# Reshaping a nanobody against ribosomal protein bS6

The target, small ribosomal subunit protein bS6 from an unclassified Candidatus Omnitrophota bacterium: MKTENYEAMFIIKPDLEAGEKKKAIDLISDAITKDGGSIKDSAEWGKHRLAYKIKRFNDGLYILTHFNMPKDKVDKIKKIYNLNENILKTLIIIDENVTPSPQKTI

The starting binder, a nanobody: QVQLVESGGSLVQPGGSLRLSCAASGRTFGISVMGWFRQAPGKEREFVAAILPRYGLTNYADSAKGRFTLSRDNTKNTVYLQMNSLKPDDTAVYYCAAKSSGSRSFSEADFDYWGQGTQVTVSS

The site lies on the target's β-strands. The binder's CDR2 loop meets Glu7, Met9, Leu64 and their neighbours, while all three binding loops touch the target's Trp45. Numbering runs sequentially along each chain, not by an antibody scheme.

Every structure and every shift in binding here is computed, not measured. Each mutant alters the incumbent, the best binder so far, and replaces it only if predicted to be better.

## Ser100Asn, Arg104Pro, Ala109Ser

In CDR3, Ser100 grazes the target's Asn97, Arg104 rests on its Trp45, and Ala109 has no steady contact. Does changing serine 100 to asparagine, arginine 104 to proline and alanine 109 to serine strengthen the hold?

Yes, predicted binding strengthens, and all three stay. Only Pro104 makes steady contact, against the target's Ala43 and Trp45. Its ring may stiffen the loop, though no change is tested alone.

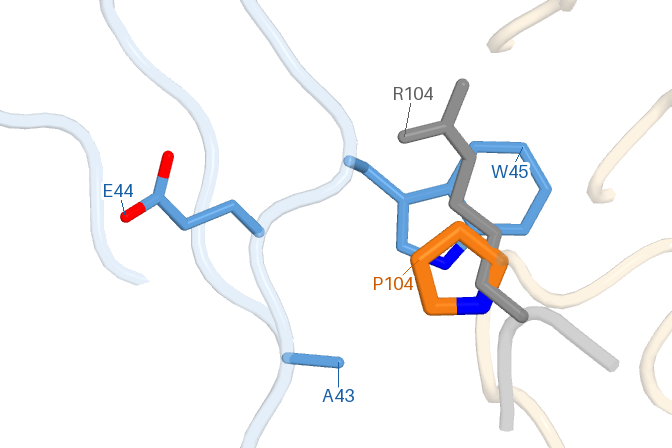
Arginine 104 to proline by the target's Ala43, Glu44 and Trp45, with the old side chain gray, the new orange and the target blue. The close-ups each come from a single predicted structure, whose polar contacts are dashed; some don't hold up in repeat predictions, and the text doesn't count them.

## Tyr55Lys

Tyr55 hydrogen-bonds to the target's Glu7 and packs against Glu7, Met9 and Leu64. Is tyrosine 55 to lysine better, worse or equivalent?

Far worse, in the prediction, with no reliable docking. Lysine could pair with glutamate, but probably cannot replace a ring on this greasy patch.

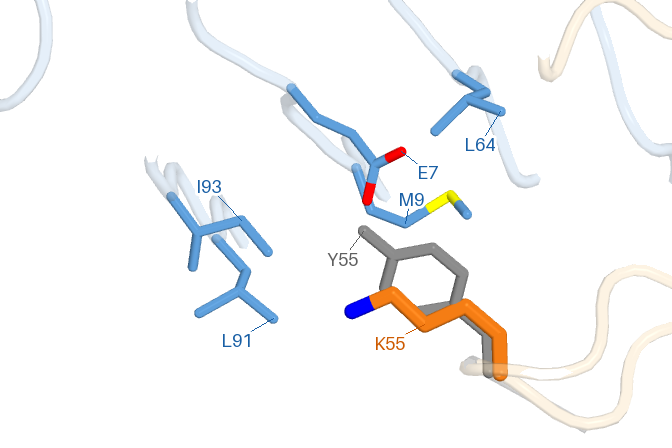
Tyrosine 55 to lysine near the target's Glu7, Met9 and Leu64.

## Phe29Ser, Pro104Arg

Phe29 lies against the target's Glu96 and Pro100, and Pro104 against its Ala43 and Trp45. Would ordering phenylalanine 29 to serine with proline 104 to arginine give us a better binder?

No, a worse one is expected. Ser29 finds no steady partner. Arg104 keeps the target's Trp45 and hydrogen-bonds to the Glu44 backbone, but leaves Ala43. Either loss of packing could be responsible.

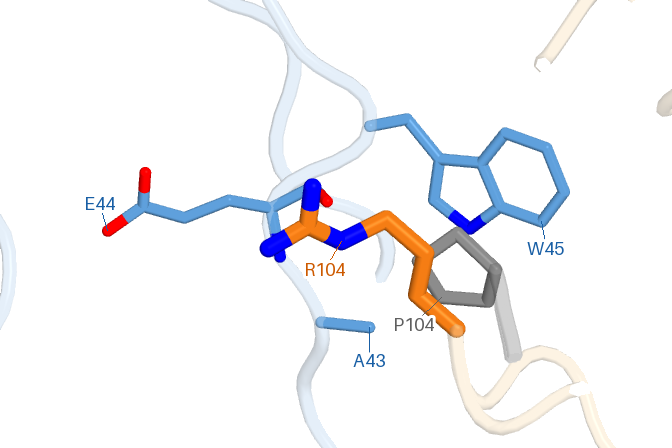
Proline 104 to arginine by the target's Ala43, Glu44 and Trp45.

## Ser103Asn, Tyr113Pro

Ser103 brushes the target's Trp45, and Tyr113 has no steady contact. Do serine 103 to asparagine and tyrosine 113 to proline tighten the grip?

No, modelled binding weakens. Asn103 just reaches the target's Ala43, and Pro113 stays clear. The contacts explain little; proline may distort the base of CDR3.

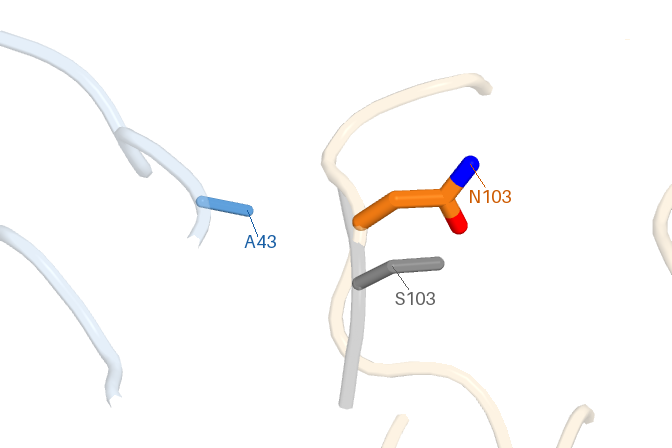
Serine 103 to asparagine near the target's Ala43.

## Arg27Tyr, Val33Leu, Tyr55Leu

Arg27 leans on the target's Pro100, Val33 on its Trp45, and Tyr55 on its Glu7 patch. How should we rate arginine 27 to tyrosine, valine 33 to leucine and tyrosine 55 to leucine?

As a far worse predicted binder, with no dependable placement. Leucine cannot supply tyrosine's hydrogen bond, although the CDR1 changes may also hurt.

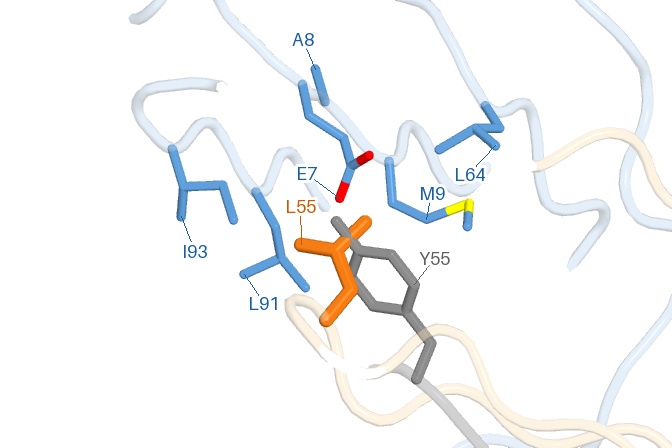
Tyrosine 55 to leucine near the target's Glu7, Met9 and Leu64.

## Ile31Thr, Leu52Thr, Tyr55Ser

Ile31 skims the target's Asn97, Leu52 packs against its Trp45 and Leu64, and Tyr55 bonds to its Glu7. Would isoleucine 31 to threonine, leucine 52 to threonine and tyrosine 55 to serine be worth ordering?

No, the mutant is predicted to be far worse, its position uncertain. Smaller, more polar side chains plausibly leave the hydrophobic surface uncovered.

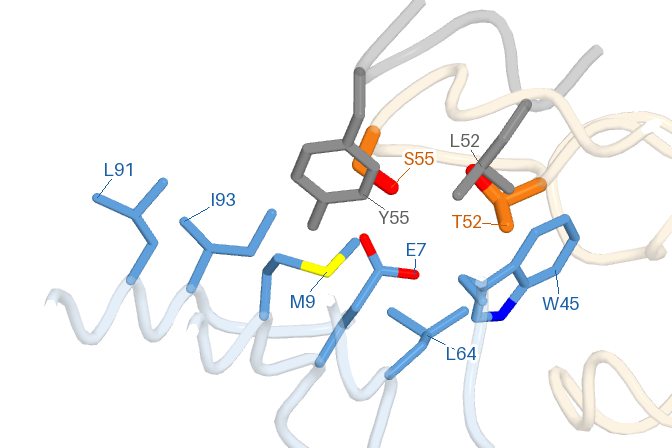
Tyrosine 55 to serine and leucine 52 to threonine by the target's Glu7, Trp45 and Leu64.

## Phe29Val, Tyr55Glu, Gly102Gln

Phe29 touches the target's Glu96 and Pro100, Tyr55 its Glu7 patch, and Gly102 makes a backbone hydrogen bond with its Trp45. Do phenylalanine 29 to valine, tyrosine 55 to glutamate and glycine 102 to glutamine strengthen binding?

No, computed binding falls sharply, and no convincing complex emerges. Losing the ring and placing an acid by the target's Glu7 are likely, though unisolated, causes.

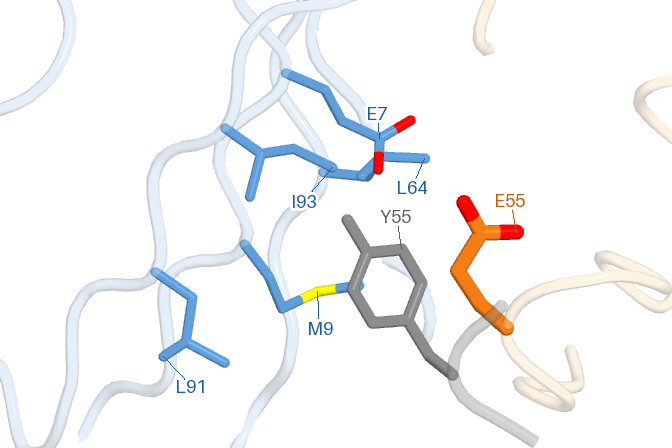
Tyrosine 55 to glutamate near the target's Glu7, Met9 and Leu64.

## Thr58Ala, Gly102Glu

Thr58 grazes the target's His48, and Gly102 holds its Trp45 through the backbone. Better, worse or equivalent: threonine 58 to alanine with glycine 102 to glutamate?

Better, as modelled, and both carry forward. Ala58 still grazes His48. Glu102 keeps the backbone bond, packs against the target's Leu64 and His66, and hydrogen-bonds to His66, gains that may outweigh the like charge of nearby Glu7.

Elsewhere, the binder's Asn59 gains a hydrogen bond to His48 and its Pro104 reaches Glu44, while its Phe29 leaves Glu96 and its Leu52 leaves Leu64.

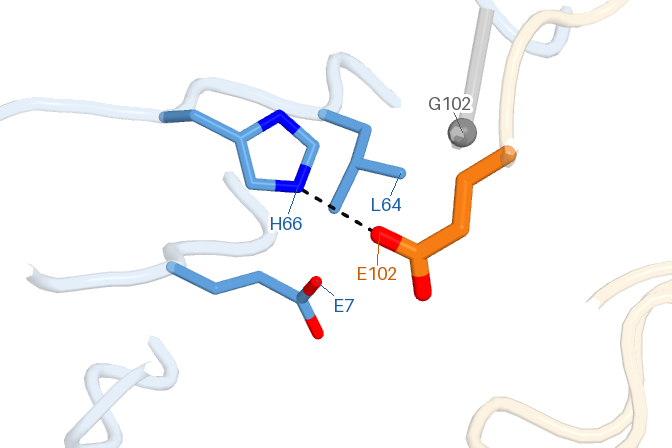
Glycine 102 to glutamate by the target's Glu7, Leu64 and His66.

## Tyr55Thr, Leu57Lys

Tyr55 covers the target's Glu7, Met9 and Leu64, and Leu57 its Trp45, His48 and Tyr62. Would tyrosine 55 to threonine with leucine 57 to lysine buy us a better binder?

No, a far worse one is predicted, without a trustworthy pose. Threonine is probably too short, and lysine may suit the aromatic cluster poorly.

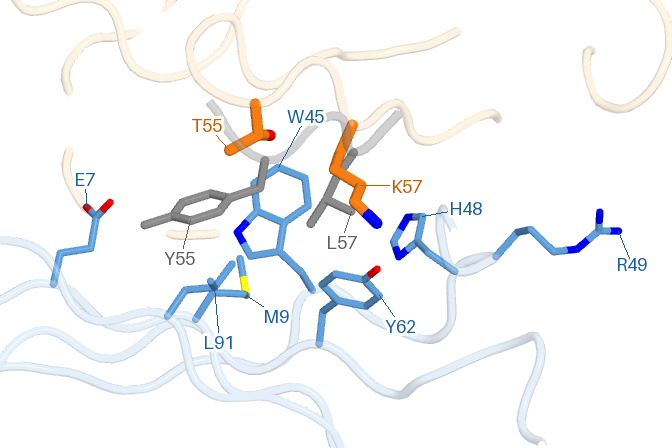
Tyrosine 55 to threonine and leucine 57 to lysine, laid onto the incumbent's pose by the target's Glu7, Trp45 and Tyr62.

## Arg54Lys

Arg54 forms a salt bridge with the target's Glu7. Does arginine 54 to lysine improve the hold?

Yes, predicted binding strengthens, and this mutant becomes the incumbent. Lys54 makes the same bridge, so the contacts do not explain the gain.

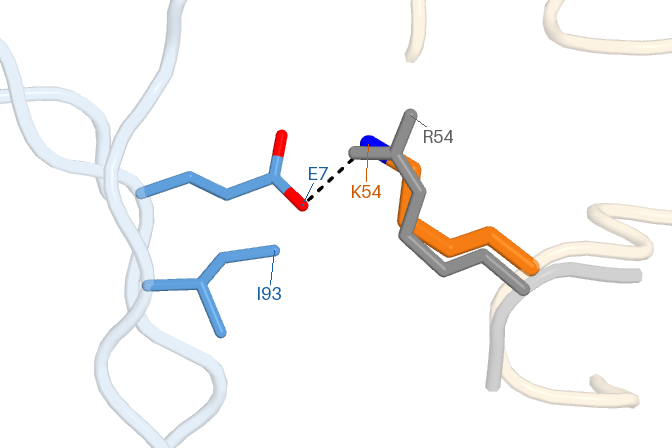
Arginine 54 to lysine near the target's Glu7 and Ile93.

## Leu52Phe

Leu52 sits against the target's Trp45. What is the verdict on leucine 52 to phenylalanine?

Far worse, by prediction, with no settled docking. Stacking two rings sounds attractive, but the space probably cannot take the larger side chain.

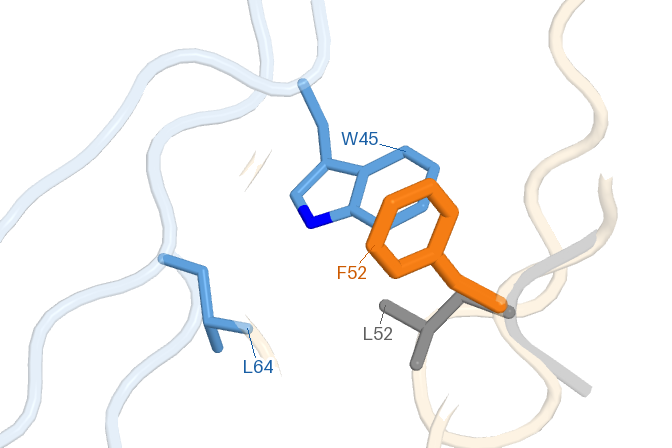
Leucine 52 to phenylalanine, laid onto the incumbent's pose by the target's Trp45 and Leu64.

## Phe29Ser, Lys54Arg, Asn100Ser

Phe29 and Asn100 now lack steady contacts, while Lys54 pairs with the target's Glu7. Should we order phenylalanine 29 to serine, lysine 54 to arginine and asparagine 100 to serine?

No, the expected binder is worse. Ser29 brushes the target's Asn97, Arg54 keeps the bridge and adds Ile93, and Ser100 stays clear. The binder's Pro104 loses the target's Glu44, perhaps reflecting a CDR3 adjustment, but no single cause stands out.

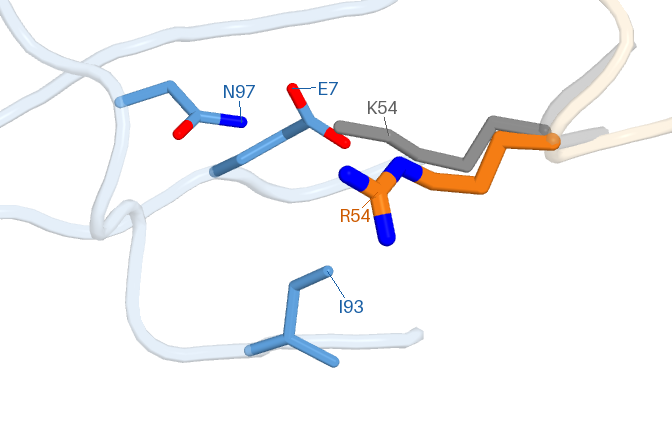
Lysine 54 to arginine near the target's Glu7, Ile93 and Asn97.

## Lys54Gln, Tyr55His, Asn59Thr

Lys54 and Tyr55 both engage the target's Glu7, with the ring also on Met9, Leu64 and Leu91. Asn59 hydrogen-bonds to the target's His48 and Trp45 backbone. Do lysine 54 to glutamine, tyrosine 55 to histidine and asparagine 59 to threonine strengthen binding?

No, modelled binding is far weaker, and the arrangement is unresolved. The mutant gives up a salt bridge and probably several hydrogen bonds at once.

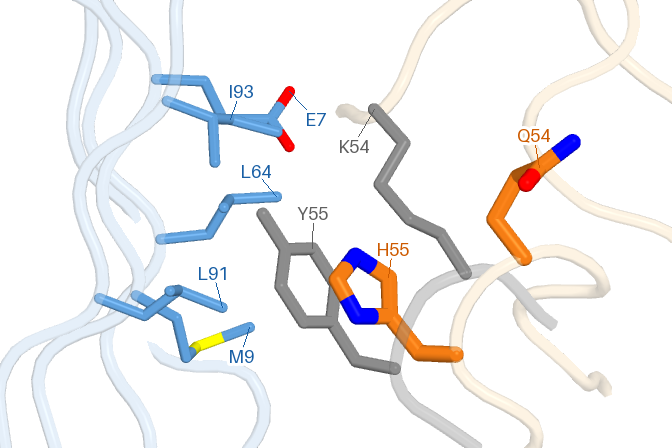
Tyrosine 55 to histidine and lysine 54 to glutamine, laid onto the incumbent's pose by the target's Glu7, Met9 and Leu64.

## Phe29Ser

Phe29 has no lasting contact with the target. Is phenylalanine 29 to serine, alone, better, worse or equivalent?

Equivalent, as computed, so the incumbent stays. Serine makes no steady contact either, suggesting this position now matters little.

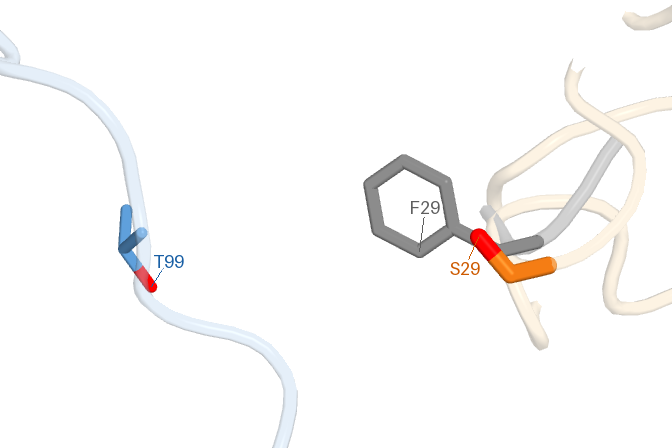
Phenylalanine 29 to serine near the target's Thr99.

## Phe29Ser, Pro53Leu, Lys54Arg

Neither Phe29 nor Pro53 steadily touches the target, and Lys54 bridges to its Glu7. Would ordering phenylalanine 29 to serine, proline 53 to leucine and lysine 54 to arginine get us a better binder?

Yes, a better one is predicted, and all three are kept. Ser29 and Leu53 make no steady contact; Arg54 retains the bridge and packs on the target's Ile93. That packing also appeared in a losing mutant, so replacing proline may help by relaxing CDR2, though this is untested alone.

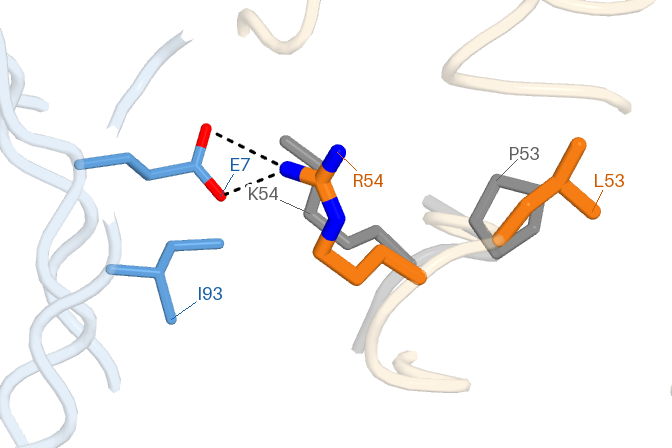
Lysine 54 to arginine and proline 53 to leucine near the target's Glu7 and Ile93.

## Leu52Phe, Ser105Ile

Leu52 still meets the target's Trp45, and Ser105 has no steady partner. Do leucine 52 to phenylalanine and serine 105 to isoleucine tighten the hold?

No, predicted binding drops steeply, with no credible pose. Phenylalanine did likewise alone, making crowding at 52 the likely cause.

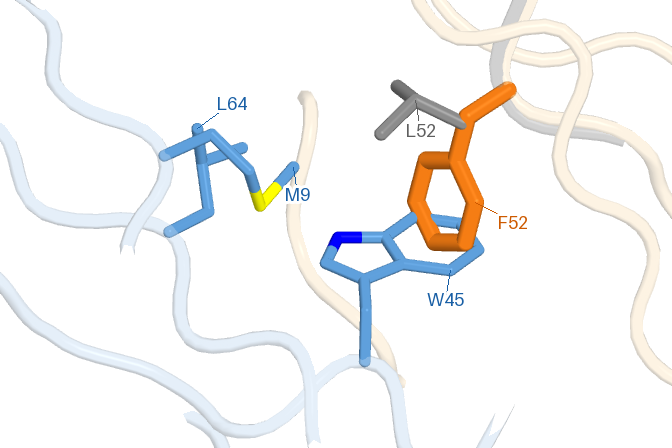
Leucine 52 to phenylalanine, laid onto the incumbent's pose by the target's Met9, Trp45 and Leu64.

## Tyr55Met, Asp110Gln

Tyr55 bonds to the target's Glu7 and covers its Met9 and Leu64, while Asp110 has no steady contact. How do tyrosine 55 to methionine and aspartate 110 to glutamine compare with the incumbent?

Far worse, in the model. Met55 keeps the target's Met9 and Leu64 but loses Glu7, and Gln110 stays clear. The binder shifts, and its Arg54 leaves the target's Ile93. Hydrophobic packing alone seems insufficient at 55.

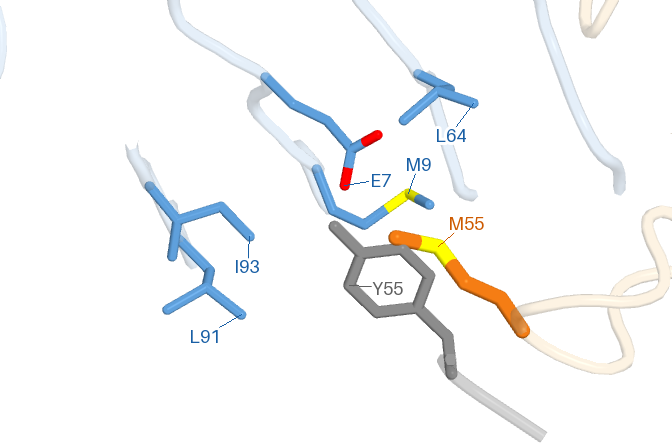
Tyrosine 55 to methionine near the target's Glu7, Met9 and Leu64.

## What this target wants

The best design overall, predicted to bind far better than the start and with a confidently modelled interface, is: QVQLVESGGSLVQPGGSLRLSCAASGRTSGISVMGWFRQAPGKEREFVAAILLRYGLANYADSAKGRFTLSRDNTKNTVYLQMNSLKPDDTAVYYCAAKNSESPSFSESDFDYWGQGTQVTVSS

It carries Ser29, Leu53, Ala58, Asn100, Glu102, Pro104 and Ser109 as its changes.

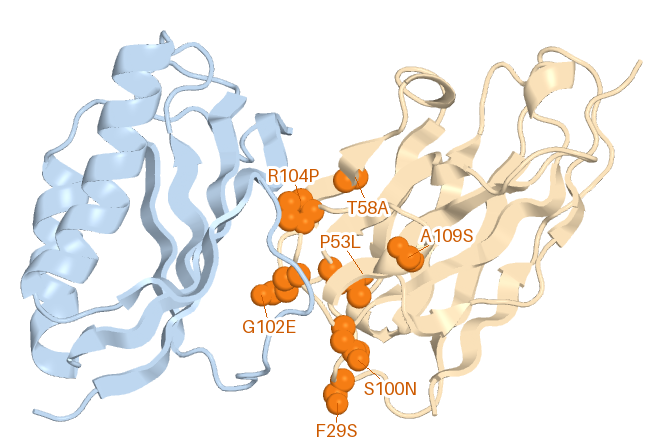
The whole final complex, target pale blue and binder pale orange, with side chains that differ from the start as orange spheres.

The predictions favor a positive charge at binder position 54, lysine or arginine depending on context, paired with the target's Glu7. Beside it they favor Tyr55, whose hydroxyl can bond to Glu7 while its ring covers Met9 and Leu64.

The target's Trp45 is the other anchor, surrounded by the binder's Val33, Leu52, Leu57, Pro104 and Phe106. The favored design adds hydrogen bonds from Asn59 to the target's Trp45 and His48, and from Glu102 to its Trp45 and His66, though several of these residues were never tested singly. Position 29 ends up tolerating either phenylalanine or serine.

Above all, the predictions argue against phenylalanine at 52 and against replacing Tyr55: every mutant that does either fares far worse.